# A minibinder at the surface of 3-dehydroquinate dehydratase

A helical tyrosine, offering both an aromatic ring and a hydroxyl group, marked this site on bacterial 3-dehydroquinate dehydratase. A 65-residue minibinder met the site with a strand and two helices. All structures and binding effects described here were predicted by computation, not measured.

Target sequence: MKKILVINGPNLNLLGSRDPEIYGNKNLQDVERMLNKFLVENKLEKEFEVQFFQSNHEGDLIDFIQDNTKDTHAIIINPGGLTTVGFPLLDALIDSSKLSIEVHISDIHKREEFRRNSIFPNYCVSQISGMGIEGYIQALSDICKYPTEKNNGI

Starting binder: QQEYRFRRSIRAHFEMQDLLADHPGLSREEAEAEAEKIIRRVGEEEGIDDPDYPEDMLRIFRNLQ

Co-folded model of the target and the binder:
């Protein structure tokens, strides 16, 4: 069983009650349900599982990664409010050595200048933004292709 | 409608993880030389034209060590 951590940083606990024109009306429980539905609909649930986590505390996010690293296949991370400043969290991703994909619900490159310079591209292999909650599904889909892409490399 | 700001290689990352797991006795320099072969080969096989791809993946590999 390949475990995928889906990690959500500060303020994402308010998803679904924030400006719907920017974030839509779905909450994180809806995202978790949609990710599990994606696995079932594509017959991937026997091979992959997701473990969903959110905290407003950077230390909790770090501890969660560290506590689960041994059993983790890949990480999907929406750093939330830590996007430009979460260097300890970035170090936790690096130290985990796990494949990591950065996701944002809004298009951070069309927002205030201080939000555009994510630090997570220093380690993450991709950054998906501006797709709403579908960005999580896209990241999961990309990860689940690993055996196929490894064999398709020729 | 630009959804990806950058997209490197998931496969290369996993192959580099396997390299380190399968060959724990390599020096850093030996491991980097092997990682560069993986990065080049996978980049060619996936048709990656981004000129920053090799250096970005090597930076990621250095963090895996």
């Amino acid at each position: 069983m390949k475990k995928i951590l889906v990690i959500n940083g500060p303020n994402l606990n308010l998803l679904g009650s924030r400006d719907p024109e920017i974030y839509g009306n779905k909450n994180l429980q809806d995202v978790e349900r949609m990710l599990n539905k994606f696995l079932v609909e594509n017959k991937l649930e026997k091979e992959f599982e997701v473990q969903f986590f959110q905290s407003n505390h950077e230390g909790d996010l770090i501890d969660f990664i560290q506590d689960n690293t041994k059993d983790t296949h890949a990480i999907i991370i929406n750093p939330g409010g830590l996007t430009t400043v979460g260097f300890p969290l970035l170090d936790a991703l690096i130290d985990s050595s796990k494949l990591s994909i950065e996701v944002h619900i809004s298009d951070i490159h069309k927002r205030e200048e201080f939000r555009r310079n994510s630090i997570f591209p220093n380690y993450c292999v991709s950054q998906i933004s501006g797709m709403g909650i579908e960005g999580y599904i896209q990241a999961l889909s990309d990860i689940c292709k690993y055996p196929t892409e490894k064999n398709n490399g020729i | 409608q630009q959804e990806y700001r950058f997209r490197r290689s998931i496969r290369a990352h996993f192959e580099m993880q396997d390299l380190l797991a399968d060959h724990p006795g390599l020096s850093r320099e030996e491991a980097e030389a092997e990682a560069e072969k993986i990065i080049r080969r996978v980049g060619e096989e996936e048709g990656i034209d981004d000129p920053d791809y090799p250096e970005d993946m090597l930076r990621i590999f250095r963090n895996l060590q």

Each candidate was made from and compared with the reference, the best design so far. All substitutions were in the binder.

## The aromatic and aliphatic contacts

The first candidate was p.Tyr4Lys + p.Phe14Ser. Binder Tyr4 lay against target Ser126 and Ile128 and hydrogen-bonded to Gln138 and Asp142, while Phe14, in helix 1, touched target His73, Leu99 and Tyr146. Introducing the pair gave a large decline in predicted binding. Lys4 only grazed target Arg115, Ser14 made no steady contact, and backbone bonds to target Gln127 and Ser129 disappeared. Losing the rings probably unseated the strand, though neither substitution was tested alone.

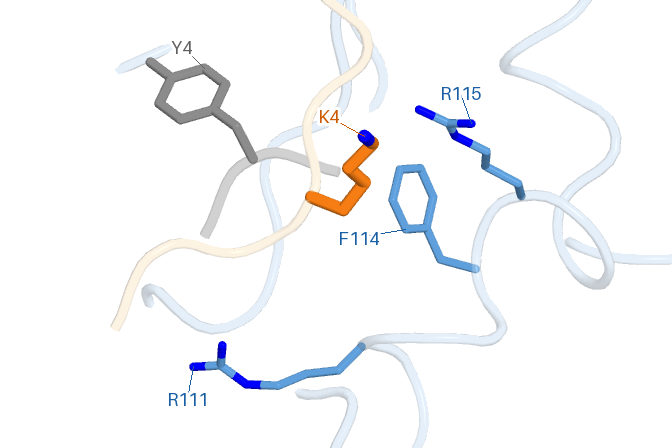
Position 4 in p.Tyr4Lys, with the old binder overlaid on the new pose, the old side chain gray, the new one orange, and target Arg111, Phe114 and Arg115 blue. These views use one predicted model apiece and draw its polar contacts as dashes; the discussion ignores those that don't recur across predictions.

In p.Ile10Ala + p.Leu64Ala, two aliphatic side chains were shortened. Ile10, in helix 1, touched target Leu99 and Asp142, and Leu64, in helix 3, touched target Ser97 and Tyr123. As modeled, the pair appeared to impair binding severely. Ala10 met target Tyr146 instead, and Ala64 hardly reached the old partners, suggesting that one or both positions needed more nonpolar bulk.

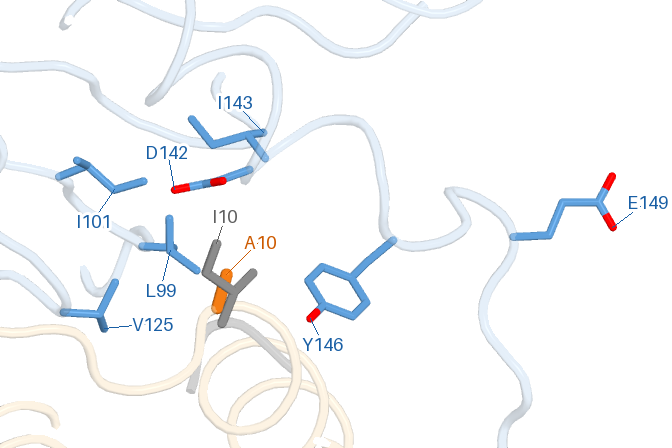
The p.Ile10Ala site, with target Leu99, Asp142 and Tyr146.

The substitution p.Asn63Tyr changed a helix 3 residue that rested on target Ile94. Once it was made, the binder was predicted to grip more tightly than the reference, and Tyr63 was carried forward. The ring reached both Ile94 and Tyr123 of the target. This broader packing probably outweighed the loss of hydrogen bonds from binder Arg5 to target His109 and from binder His13 to target Tyr123.

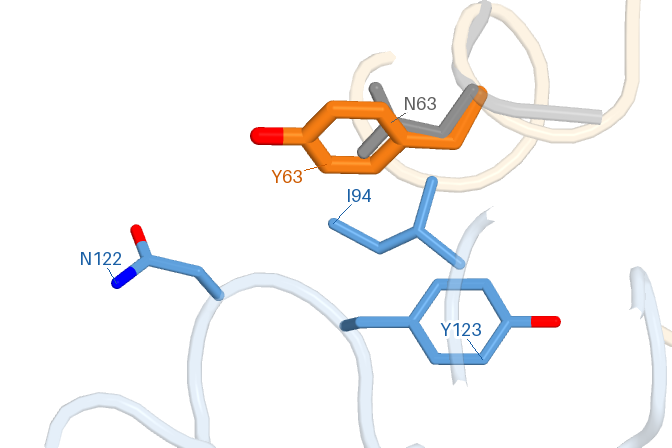
The p.Asn63Tyr site, with target Ile94, Asn122 and Tyr123.

## The strand and its flanks

Candidate p.Phe6Ser altered the binder's strand, where Phe6 covered target Pro121 and the stretch leading to Gln127, and bonded to the Gln127 backbone. It behaved as a compromised binder in the prediction. Ser6 only brushed target Val125 and Ser126, and the backbone bond was gone. The ring may therefore have helped hold the main chain in place for pairing.

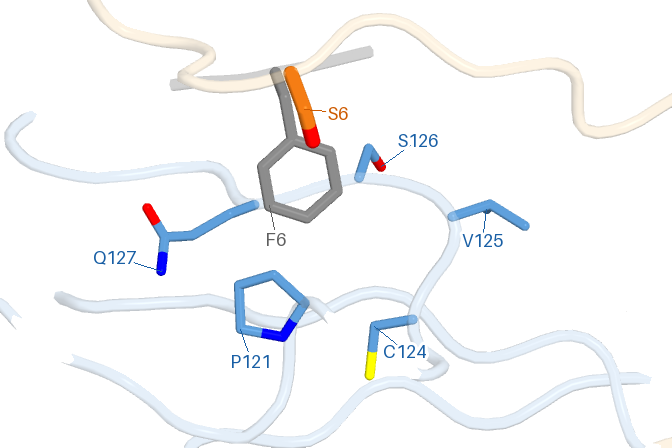
The p.Phe6Ser site, with target Pro121 and Cys124 through Gln127.

Next came p.Arg8Glu + p.Ile10Val. Binder Arg8, in the loop after the strand, hydrogen-bonded to the backbone of target Pro121, Cys124 and Val125, while Ile10 touched target Leu99, Asp142 and Tyr146. Introducing both brought a decline in computed binding. Glu8 kept only the Val125 contacts, and Val10 only Leu99. A glutamate side chain cannot donate hydrogen bonds to backbone carbonyls as arginine can, and valine is shorter than isoleucine, so either could have been responsible.

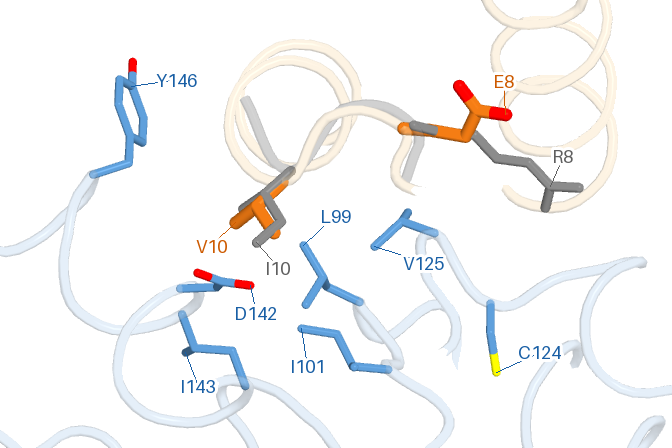
The p.Arg8Glu + p.Ile10Val sites, with target Leu99, Cys124, Val125 and Asp142.

With p.Arg11Trp, a bulky ring replaced a helix 1 arginine that leaned on target Tyr146. The modeled change appeared to impair binding greatly. The binder could not be placed reliably on the target, so no contacts were available to explain the result.

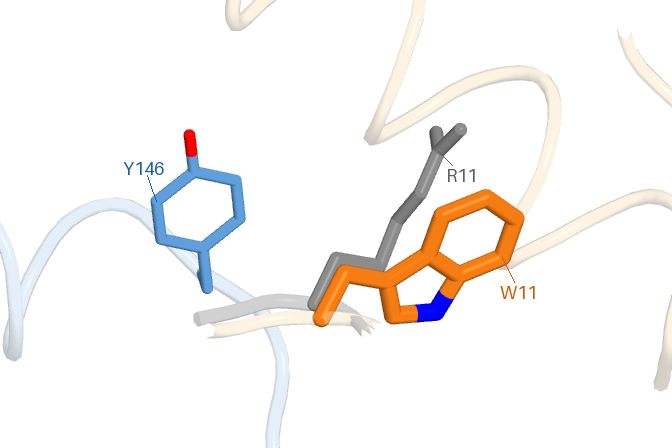
The p.Arg11Trp site, with target Tyr146.

The pair p.Gln2Pro + p.Glu3Arg changed the N-terminal loop. Gln2 had no lasting partner, while Glu3 touched target Met131 and shared a backbone bond with Ser129. With both made, the binder was expected to hold on more tightly, and it became the reference. Pro2 rested against target Gln138. Arg3 kept the old contacts and added packing and a hydrogen bond at the target's Gly130 backbone. These additions, or stiffening of the loop by proline, may have helped, but the effects were not separated.

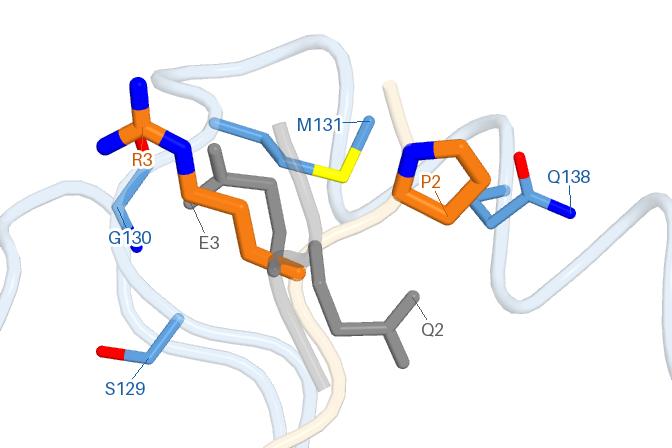
The p.Gln2Pro + p.Glu3Arg sites, with target Ser129, Gly130, Met131 and Gln138.

## The helical face

Candidate p.Arg11Glu reversed the charge of the binder residue lying against target Tyr146. It behaved in the prediction as about equivalent to the reference and was not adopted. Glu11 had no steady contact, which suggested that the arginine's packing contributed little.

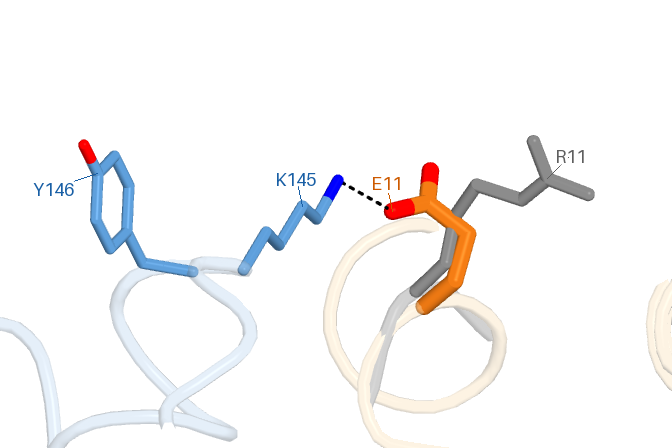
The p.Arg11Glu site, with target Lys145 and Tyr146.

In p.Arg11Glu + p.His13Phe, the same change beside target Tyr146 accompanied replacement of binder His13, which touched target Leu99 and Val125. Introducing them gave an improvement in predicted binding, and both were carried forward. Phe13 reached target Lys98 and Tyr123 as well as Leu99 and Val125. Glu11 touched Tyr146, and binder Gln17 gained a hydrogen bond to the target's Ser97 backbone. Since Glu11 alone had been neutral, the gain probably came from phenylalanine suiting this largely nonpolar patch better than histidine.

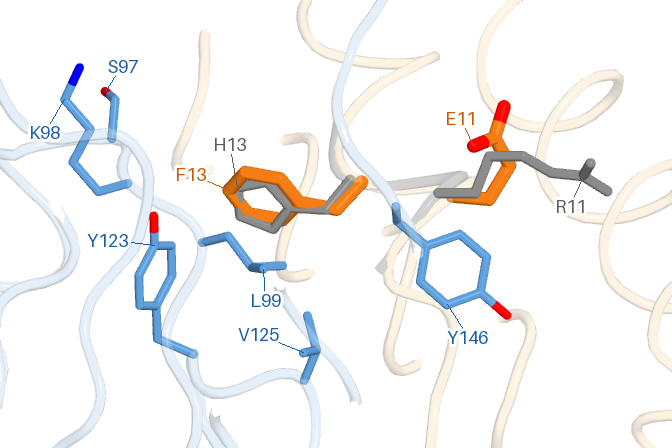
The p.Arg11Glu + p.His13Phe sites, with target Lys98, Leu99, Tyr123, Val125 and Tyr146.

The substitution p.Ile10Pro replaced the side chain seated among target Leu99, Asp142 and Tyr146. In the model it appeared to weaken binding drastically. Pro10 kept Leu99 and Tyr146 but lost Asp142, and binder Arg7 came near the similarly charged target Lys145. Proline has less reach and restricts the backbone, so it may have disturbed both the packing and the adjoining strand.

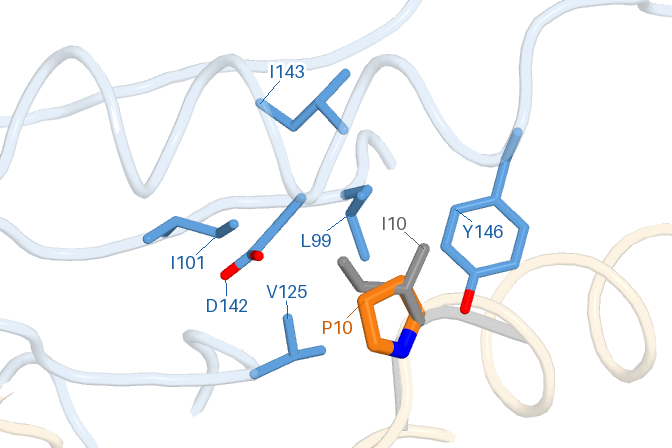
The p.Ile10Pro site, with target Leu99, Asp142 and Tyr146.

In helix 3, p.Arg59Lys exchanged an arginine that hydrogen-bonded to the backbone of target Pro121 and Asn122. After the exchange, the predicted grip was about as tight as that of the reference, which was retained. Lys59 made no persistent contact. The lost bonds were apparently worth little, perhaps because water could replace them.

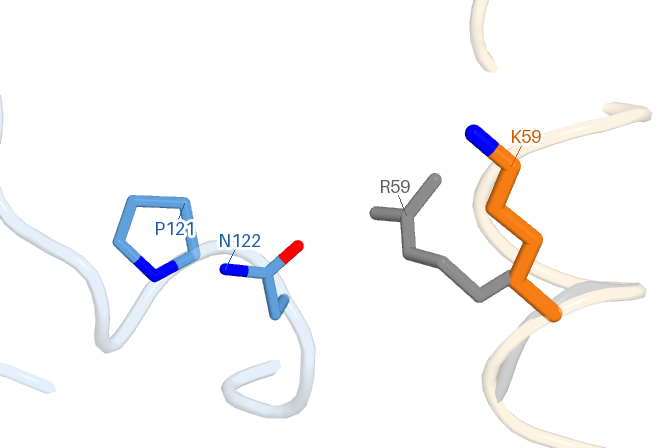
The p.Arg59Lys site, with target Pro121 and Asn122.

Candidate p.Phe13Gln put a polar amide in place of the ring touching target Lys98, Leu99, Tyr123 and Val125. It behaved as a weaker binder in the model. Gln13 reached only Leu99, and binder Gln17 lost its bond to target Ser97. Together with the histidine comparison, this implied a preference for a nonpolar ring here.

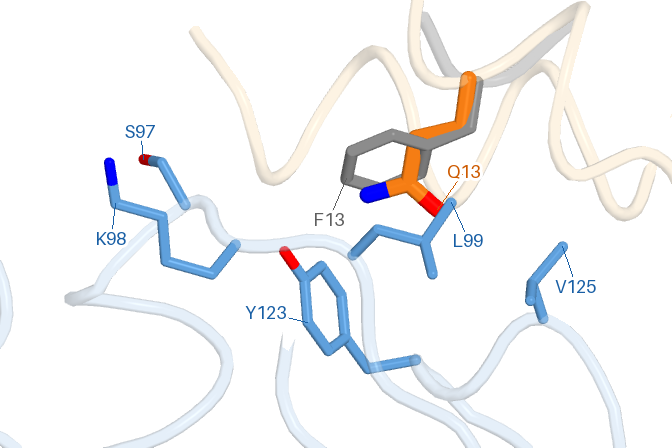
The p.Phe13Gln site, with target Lys98, Leu99, Tyr123 and Val125.

## From the N-terminus through the first helix

The pair p.Arg8Ile + p.Ile10Met replaced the arginine bonded to the backbone of target Pro121 and Cys124, and the isoleucine touching target Leu99, Asp142 and Tyr146. Introducing it produced a steep decline in predicted binding. Ile8 retained only its Val125 contacts, and Met10 traded target Tyr146 for Ile143. Binder Arg3 lost its bond to target Gly130, although it and Arg5 gained salt bridges to target Asp107. The missing hydrogen-bond donors at position 8, the altered shape at 10, or both probably outweighed those bridges.

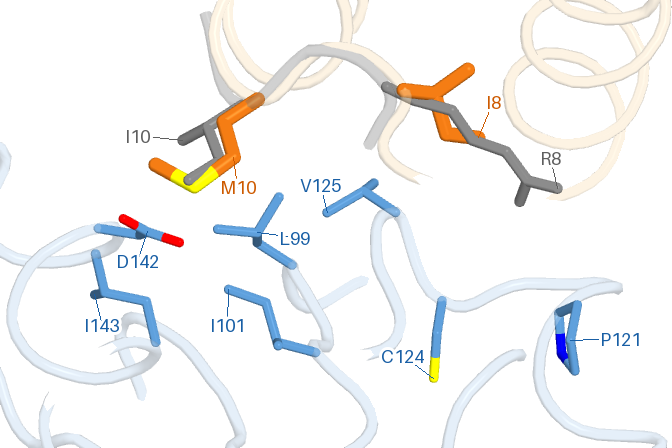
The p.Arg8Ile + p.Ile10Met sites, with target Leu99, Pro121, Cys124, Val125 and Ile143.

In p.Phe6Val + p.Ile10Gly, that same isoleucine changed along with the ring covering target Pro121 and Val125 through Gln127. The modeled pair appeared to impair binding heavily. Val6 held Pro121 and Gln127, including the backbone bond, but Gly10 made only glancing contacts, and binder Arg7 lost its salt bridge to target Asp142. Reduced packing and glycine's tendency to destabilize helices were both plausible causes.

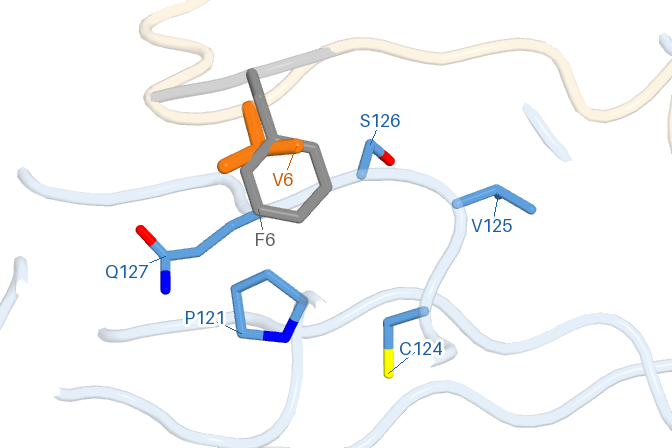
The p.Phe6Val site, with target Pro121 and Cys124 through Gln127.

Candidate p.Tyr4Arg + p.Phe14Leu exchanged two aromatics. Tyr4 touched target Ser126 and Ile128 and bonded to Gln138 and Asp142, while Phe14 lay against target His73 and Leu99. Once both were changed, the binder was predicted to grip more loosely. Arg4 found no stable partner, Leu14 only skimmed Leu99, and binder Arg3 lost its bonds to target Ser129 and Gly130. As in the lysine candidate, loss of the tyrosine may have loosened the loop, though position 14 again changed too.

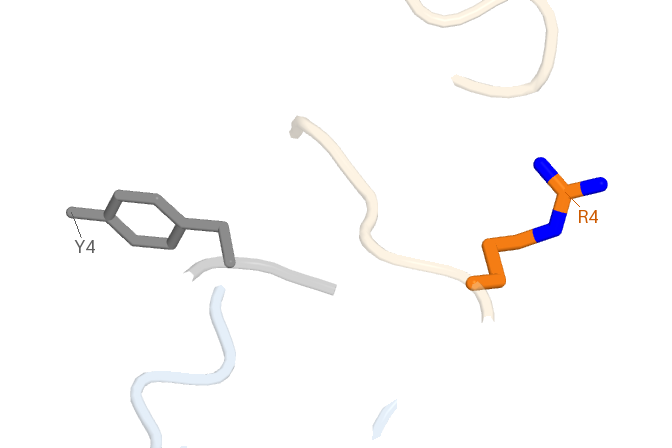
The p.Tyr4Arg site, with the old binder overlaid on the new pose and no target residue near enough to draw.

With p.Gln1Asp + p.Ala21Ser, the changes fell on Gln1, which grazed target Met131, and Ala21, which had no steady contact. The variant behaved as roughly equal to the reference in predicted binding and was not kept. Neither new residue engaged the target. Binder Arg3 exchanged its Gly130 contacts for a bond to target Gln138, and binder Pro2 left Gln138, suggesting that the loop's tip had comparable alternative arrangements.

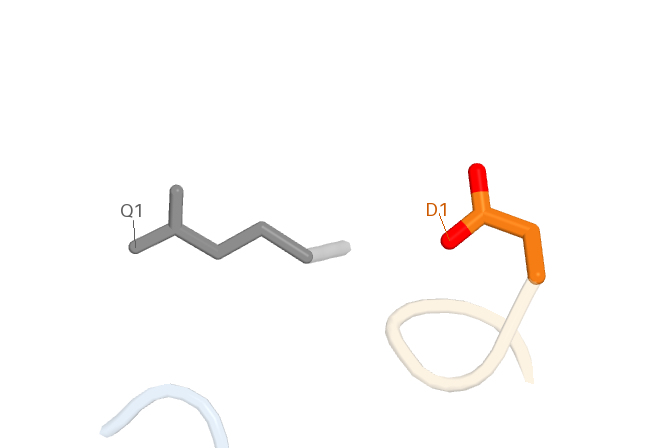
The p.Gln1Asp site, with the old binder overlaid on the new pose and no target residue near enough to draw.

The substitution p.Phe6Gln placed an amide where the ring lay over target Pro121 and Val125 through Gln127. Introducing it led to a decline in computed binding. Gln6 touched only Pro121 and lost the backbone bond to Gln127. Binder Arg3 also lost its bond to target Gly130, and Arg7 its bridge to target Asp142. Like serine and valine, glutamine apparently could not cover the surface that phenylalanine did.

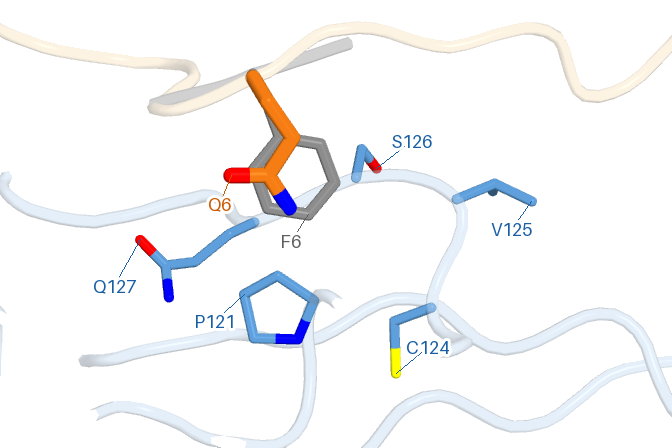
The p.Phe6Gln site, with target Pro121 and Cys124 through Gln127.

## The interface as a whole

The best design carried p.Gln2Pro + p.Glu3Arg + p.Arg11Glu + p.His13Phe + p.Asn63Tyr. It was predicted to bind far better than the start, with a confidently modeled interface.

Final binder: QPRYRFRRSIEAFFEMQDLLADHPGLSREEAEAEAEKIIRRVGEEEGIDDPDYPEDMLRIFRYLQ

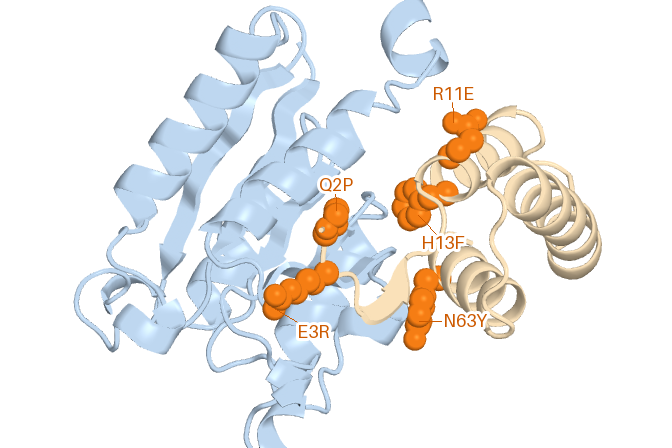
The final complex, with the target pale blue, the binder pale orange, and side chains that differ from the start as orange spheres.

The predictions favored a binder whose backbone paired with target Val125, Gln127 and Ser129, supported by aromatic packing. The clearest preferences were for Phe6 over target Pro121 and Val125, Phe13 between target Leu99 and Tyr123, and Tyr63 across target Ile94 and Tyr123.

Combined substitutions also favored Pro2 with Arg3, a hydrogen-bonding ring at position 4, arginine's donors at 8, isoleucine's branched bulk at 10, and large nonpolar side chains at 14 and 64, although their individual shares remained uncertain. Positions 1, 21 and 59 tolerated the changes tried, and position 11 tolerated glutamate. The predictions disfavored small or polar residues at 6, glutamine at 13, proline at 10 and tryptophan at 11.